Designing a Helical Minibinder for Centrin-3

Centrin-3 is a eukaryotic calcium-binding protein of the EF-hand family. The site considered here is mostly helical, with nonpolar side chains bordered by charged ones, and an 85-residue minibinder lays two helices against it.

Target sequence: LSESELVVDKTKRKKRRELSEEQKQEIKDAFELFDTDKDHAIDYHELKVAMRALGFDVKKADVLKILKDYDREATGKITFEDFNEVVTDWILERDPHEEILKAFKLFDDDDSGKISLRNLRRVARELGENMSDEELRAMIEEFDKDGDGEINQEEFIAIMTGDI

Starting binder: NISKSKKKEIKKLYKYIDILENLLDLPEFFFEELIEEEDDDDDDDDDDDDDDEIIERIRVYKFFIKWLKKLIKGIKKKLEKLISQ

Modelled complex:
């Protein structure tokens, strides 16, 4: 199993990330939720839904490829062990910058390239958290070094990645 | 009809939790690398200006993480309420 790491400096603690126990349990829960026959295998439709429940925007071609790669006996199903392996690989192959951008776009729902107080207020209200305007403004002020009252995308990425 | 609307909202909340928790998992990894690089770099070039900038970025990051955890906690409360109905 080859893994393309940023810098091949093994003395610098560049180890492959491991899934948290919560992530491992989420994979197990998703599989068991859709293993309706309780035979420790799920078919194409169950696999598609299980992966979508885990937050992967899988397409038909993706799911068919997974089945091709792992369903060697042509049963039409994938076992938990194989499901766990493929999902684990997909999680570990996620691009941290893409994940940060996904989160930024969750807040920047009007695609302005900046997170405003209005954006934060909408997200907090939509997601059921009653954060005060003072709390939301404090969040913006911590990020907003140029004083325009909004968090731009570069500021957000820099904080989350540690890139200077 | 209730189940359909509630199911849609539950899916949305799960997706948001996944996005935000994935974001929460990343910073510990990145900041560990950043801190190690600073410990190794003992040069005289620009004094403590770089140190002040990094310390400030760590402070902002920690503030944001605390804020994110609060937001995620709220989402999970809403999700529990919806599921238990």
């Amino acid at each position: 199993l080859s893994e393309s790491e940023l810098v091949v400096d093994k003395t610098k603690r560049k180890k492959r990330r491991e899934l948290s126990e919560e992530q491992k349990q989420e994979i197990k829960d998703a599989f068991e939720l859709f293993d309706t026959d309780k035979d420790h295998a799920i078919d194409y439709h169950e696999l598609k839904v299980a992966m979508r429940a885990l937050g992967f925007d899988v397409k038909k071609a993706d799911v068919l490829k997974i089945l091709k790669d792992y369903d060697r006996e042509a049963t039409g199903k994938i076992t938990f062990e194989d499901f766990n392996e493929v999902v684990t690989d997909w999680i570990l192959e996620r691009d941290p910058h893409e994940e940060i951008l996904k989160a930024f776009k969750l807040f920047d729902d009007d695609d302005s390239g900046k997170i405003s107080l209005r954006n934060l207020r909408r997200v907090a209200r939509e997601l059921g958290e009653n954060m005060s305007d003072e709390e939301l403004r404090a969040m913006i002020e911590e990020f907003d070094k140029d004083g325009d009252g909004e968090i731009n995308q570069e500021e957000f990425i820099a904080i989350m990645t540690g890139d200077i | 009809n209730i189940s359909k609307s509630k199911k849609k909202e539950i899916k949305k909340l799960y997706k948001y939790i996944d996005i935000l928790e994935n974001l929460l998992d990343l910073p510990e990894f990145f900041f560990e690398e950043l801190i190690e690089e600073e410990d190794d770099d003992d040069d005289d070039d620009d004094d403590d200006d770089d140190d002040d900038e990094i310390i400030e970025r760590i402070r902002v990051y920690k503030f944001f993480i605390k804020w994110l955890k609060k937001l995620i906690k709220g989402i999970k409360k809403k999700l529990e309420k919806l599921i238990s109905q």

Every structure described below, and every gain, loss or tie, is a computational estimate and not a measurement. Each mutant is made from and compared with the parent, meaning the best design so far. Substitutions are always in the binder, and target residues are identified as such.

1. Versus the parent, the V60I+K78L mutant is predicted to be a far weaker binder. In the parent, V60 rests against target E142, F143 and I159, while K78 hydrogen-bonds to the backbone of target E126. The mutant cannot be placed reliably, so its contacts are unknown. Isoleucine may crowd its neighbours, and a leucine side chain cannot donate a hydrogen bond, but neither effect is isolated. Both substitutions are dropped.

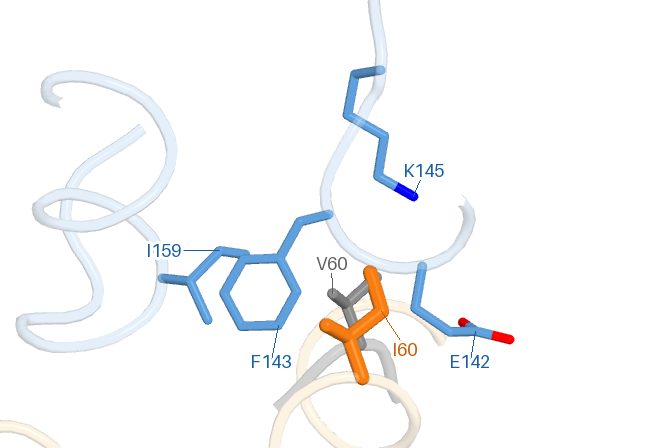
V60I beside target E142, F143 and I159, with the old side chain in gray, the new one in orange and target residues in blue. The close-ups each come from a single predicted structure, whose polar contacts are dashed; only those that persist from model to model count as bonds in the text.

2. For D18V+R57Y, the prediction is better binding. D18 forms a salt bridge with target R94 but also lies near the like charge of target E26; valine exchanges both for nonpolar contact with target L54. Y57 keeps the arginine's packing against target I159, G162 and I164, and hydrogen-bonds to the target backbone at I159 and G162 instead of A158 and G162. Binder N22 also gains a hydrogen bond to target E99. Either substitution could be responsible, and both are carried forward.

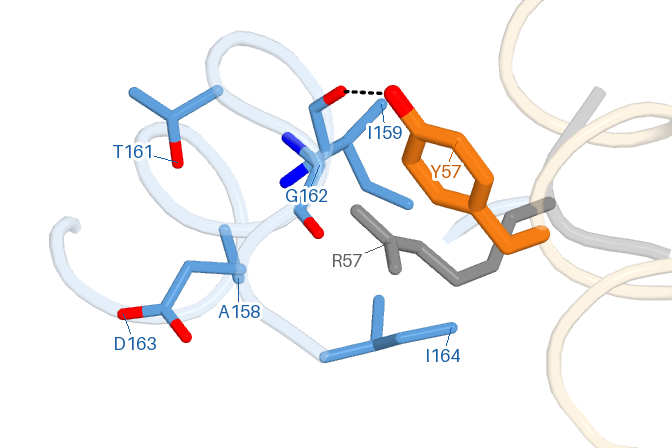
R57Y among target A158, I159, G162 and I164.

3. Per the model, K11A+Y14M+F63L probably boosts affinity for the target. A11 touches target F34, as the lysine does. M14 stays against target D29 and A30 but gives up the tyrosine's contacts with target E26 and A53. L63 only grazes target E142, whereas phenylalanine also covers target A138 and M139. These thinner contacts do not explain the gain. The triple mutant becomes the parent.

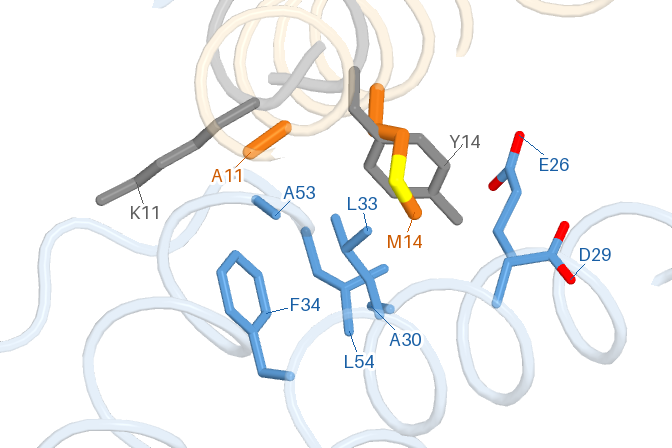
Y14M and K11A near target D29, A30, L33 and F34.

4. Carrying L23F, the modelled complex appears less stable than the parent's. L23 sits among target I100, A103 and M160. Phenylalanine keeps these neighbours and reaches target F156, but binder F29 loses touch with target P96. The larger ring may displace the adjoining part of the helix, so an added contact need not be a net gain. Leucine stays.

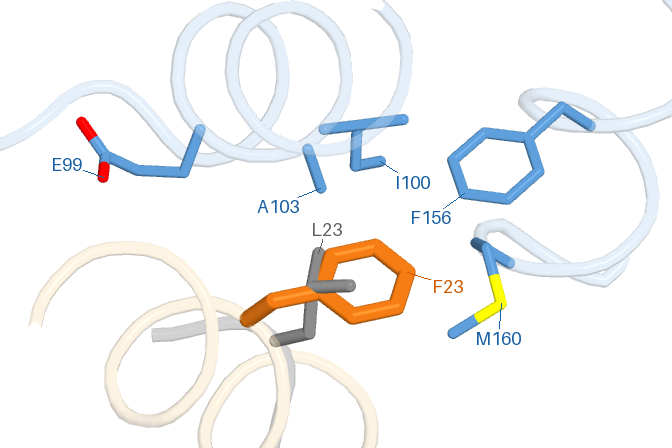
L23F with target I100, A103, F156 and M160.

5. The I10T+L26I+E28K mutant is expected to bind about as well as the parent. T10 still meets target L33. I26 retains target P96 and I100 but loses target M160, which K28 now touches and hydrogen-bonds through the backbone; E28 has no lasting partner. Binder F29 and F30 both lose contact with target P96. Gains and losses plausibly cancel, and the parent is unchanged.

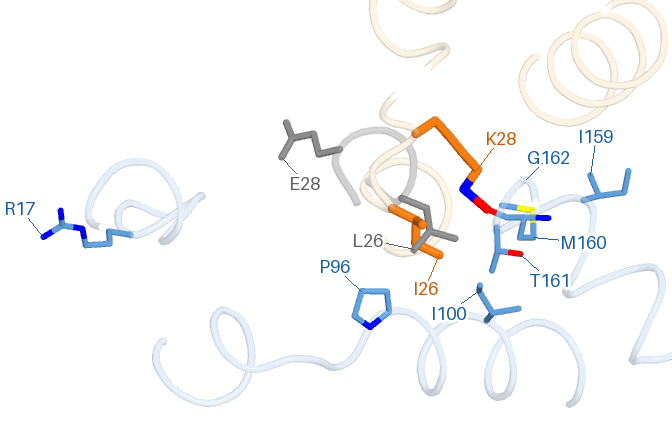
L26I and E28K near target P96, I100 and M160.

6. For K12Y+L20V+W67Q, the computed verdict is worse. Y12 replaces a salt bridge to target E126 with a hydrogen bond. L20 lies against target L106 and F107, while the shorter valine scarcely reaches the latter. W67 spans target F107, L120, M131, L136 and M139, of which glutamine keeps only the methionines. Lost nonpolar packing is a likely cause, although no single substitution can be blamed. None is kept.

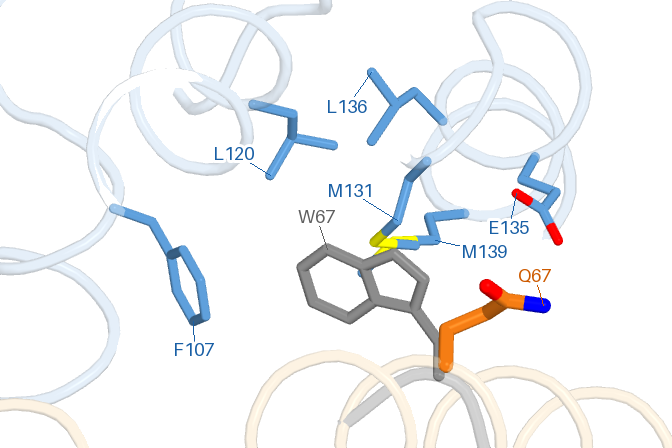
W67Q with target F107, L120, M131, L136 and M139.

7. Per the model, L71R probably lowers affinity sharply. The parent's L71 nestles against target F107 and V123, and the mutant yields no trustworthy arrangement of the complex. A reasonable inference is that these nonpolar neighbours cannot accommodate a long, charged side chain that needs water or a polar partner. Leucine is retained.

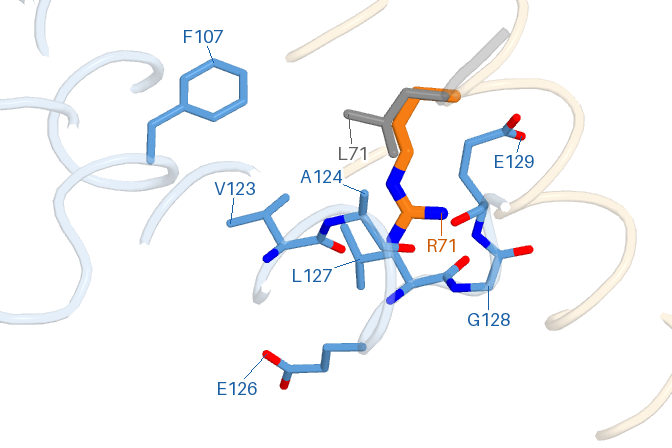
L71R, overlaid on the parent's structure, near target F107, V123 and L127.

8. With I75V, the computed complex appears about as stable as the parent's. Valine is one carbon smaller than isoleucine and still contacts target L127, which may account for the tie. Binder K70 loses its salt bridge to target E135 at no evident net cost. The substitution is not adopted.

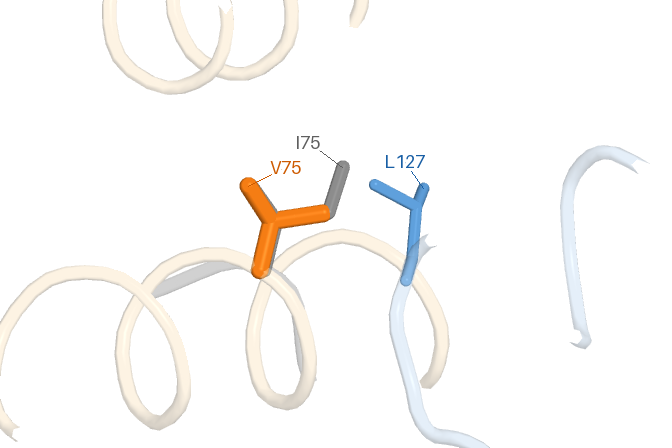
I75V next to target L127.

9. Versus the parent, the I75A mutant is predicted to be the stronger binder. Alanine keeps the contact with target L127 and adds a backbone-to-backbone hydrogen bond with it. Binder L13 regains contact with the same leucine, and binder Y16 gains a hydrogen bond to target R122 and packing against target V123. Since valine brings no benefit, it may take a still smaller, unbranched, helix-favoring residue to let the backbones approach. I75A joins the parent.

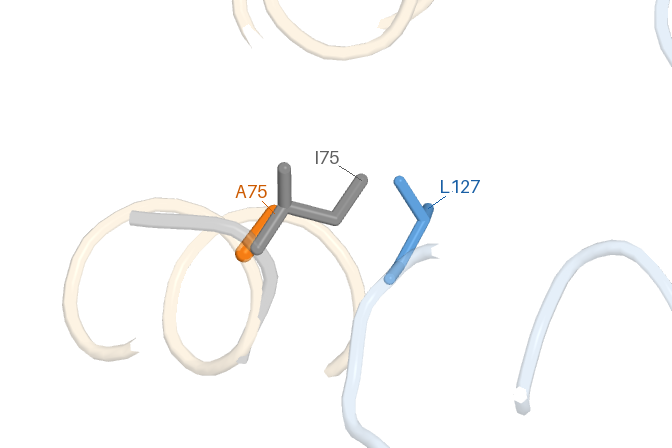
I75A next to target L127.

10. For K15H+G74A, the prediction is little or no difference. K15 contacts target A53, with a hydrogen bond between their backbones; histidine instead hydrogen-bonds to target D57 and the backbone of target R52. A74 settles against target E129, which glycine only brushes. Binder K7 and I10, however, lose their packing against target L33. The contacts seem rearranged without net benefit, and the parent stands.

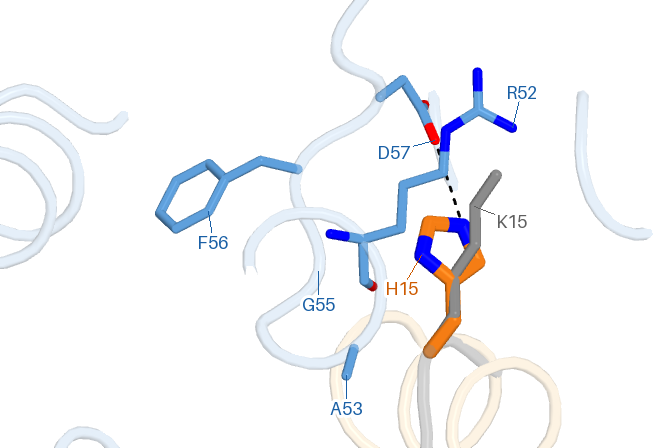
K15H near target R52, A53, G55 and D57.

11. Per the model, F64W+W67F probably leaves affinity about the same. F64 lies among target M139, F143, F156 and M160. Tryptophan loses target F143 but extends to target F107, L120, I151 and I159, and hydrogen-bonds to the backbone of target M139. F67 keeps the partners of W67. The contacts that binder L13 and Y16 gained with I75A disappear, perhaps offsetting the wider reach. Neither substitution is kept.

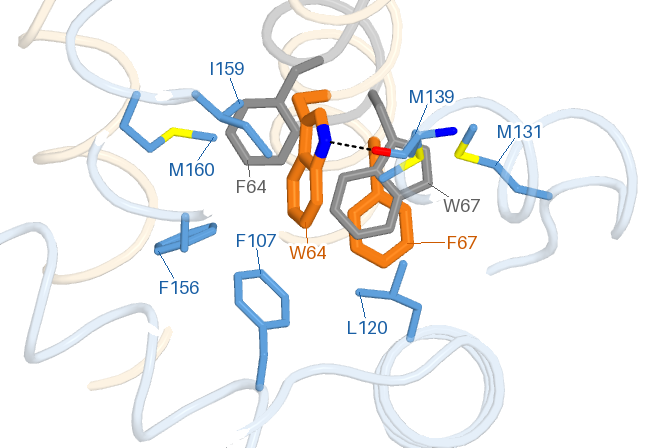
F64W and W67F among target F107, L120, M131, M139 and F156.

12. Carrying I54V, the modelled complex appears roughly as stable as the parent's. Isoleucine only skims target I164, and valine makes fuller contact with it. This is the last residue of the target chain, where a small adjustment plausibly matters little. The parent keeps I54.

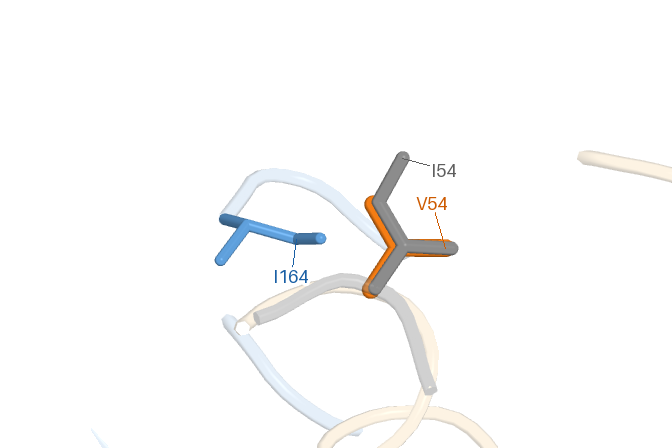
I54V beside target I164.

13. Versus the parent, the W67F mutant is expected to be about an equally good binder. Either ring contacts target F107, L120, M131, L136 and M139. Elsewhere, binder L71 gains target F107 and binder F30 loses target I100. Tested alone, the substitution suggests that this patch accepts a smaller aromatic ring and does not require the indole. W67 remains.

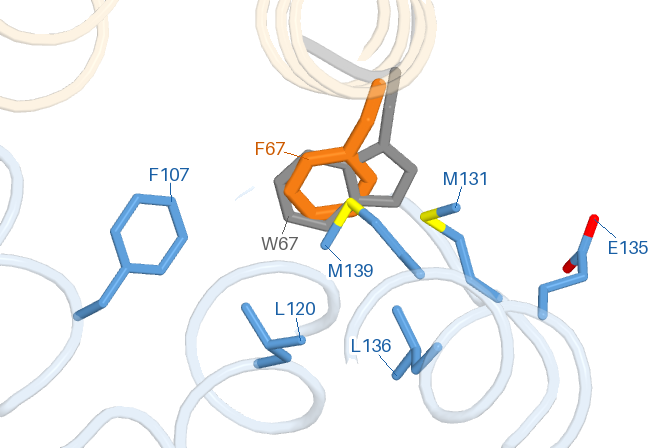
W67F with target F107, L120, M131, L136 and M139.

14. For E21K+L23F+F64W, the computed call is worse. K21 turns likely repulsion from target E22 and E26 into salt bridges, F23 again adds target F156, and W64 adds target F107, L120 and I151. Against this, binder L13 and L26 lose target L127 and M160, respectively, and binder R59 loses its salt bridge to target E142. L23F is a natural suspect because it is unfavorable alone, but the other substitutions are never isolated. All are discarded.

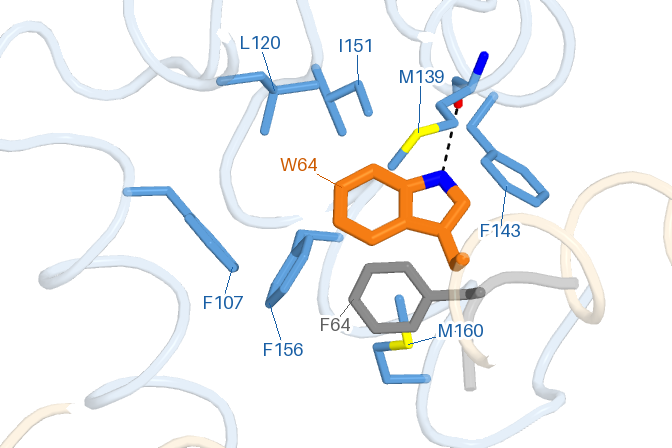
F64W among target F107, L120, M139, F143 and F156.

15. Per the model, M14D probably lowers affinity greatly. Methionine lies across target D29 and A30, whereas aspartate finds no persistent partner, and binder K7 and I10 come away from target L33. Tyrosine and methionine, both large and uncharged, make contact here. A short acidic side chain is presumably repelled by target E26 and D29, loosening this end of the helix. Methionine stays.

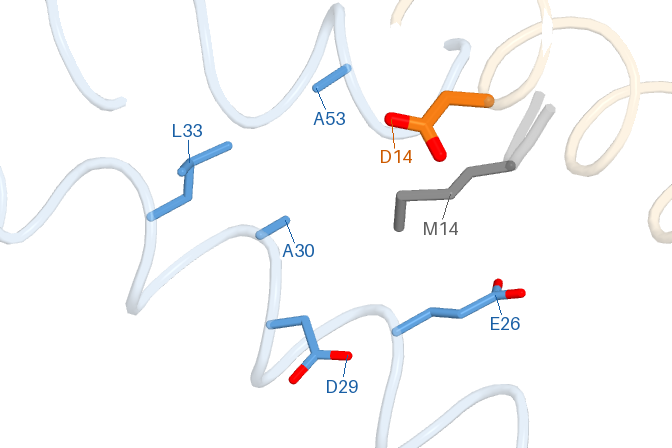
M14D near target E26, D29, A30 and L33.

The best design overall is mutant 9, which carries K11A+Y14M+D18V+R57Y+F63L+I75A. It is predicted to bind far better than the starting design, with a confidently modelled interface.

Final binder: NISKSKKKEIAKLMKYIVILENLLDLPEFFFEELIEEEDDDDDDDDDDDDDDEIIEYIRVYKLFIKWLKKLIKGAKKKLEKLISQ

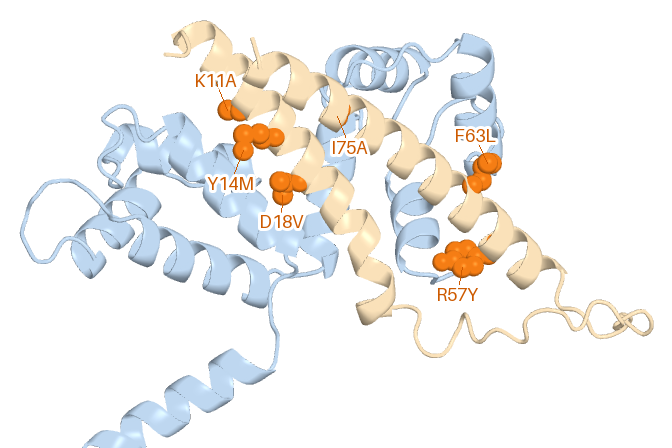
The whole final complex, with the target in pale blue, the binder in pale orange and side chains that differ from the start as orange spheres.

For centrin-3, the predictions favor a nonpolar face shared between both binder helices. I19, L20, L23 and L26 cover the target from P96 to F107, while F64, W67 and L71 meet the surface around target L120, M131, M139 and F156. Binder position 23 does better with leucine than phenylalanine, 67 accepts tryptophan or phenylalanine, and 75 does best with alanine among the residues tried. Position 14 suits a long, uncharged side chain. A11, V18, Y57 and L63 belong to favorable combinations, though their separate contributions are unknown, and binder K12, D25, R59 and K70 supply salt bridges around the nonpolar face.

The predictions argue most clearly against aspartate at binder position 14 and arginine at 71. They also disfavor V60I+K78L and the combination that trims L20, makes position 67 polar and removes the charge of K12. Extra bulk at positions 23 and 64 brings no predicted gain in any mutant tried, and its new contacts come with losses elsewhere in the interface.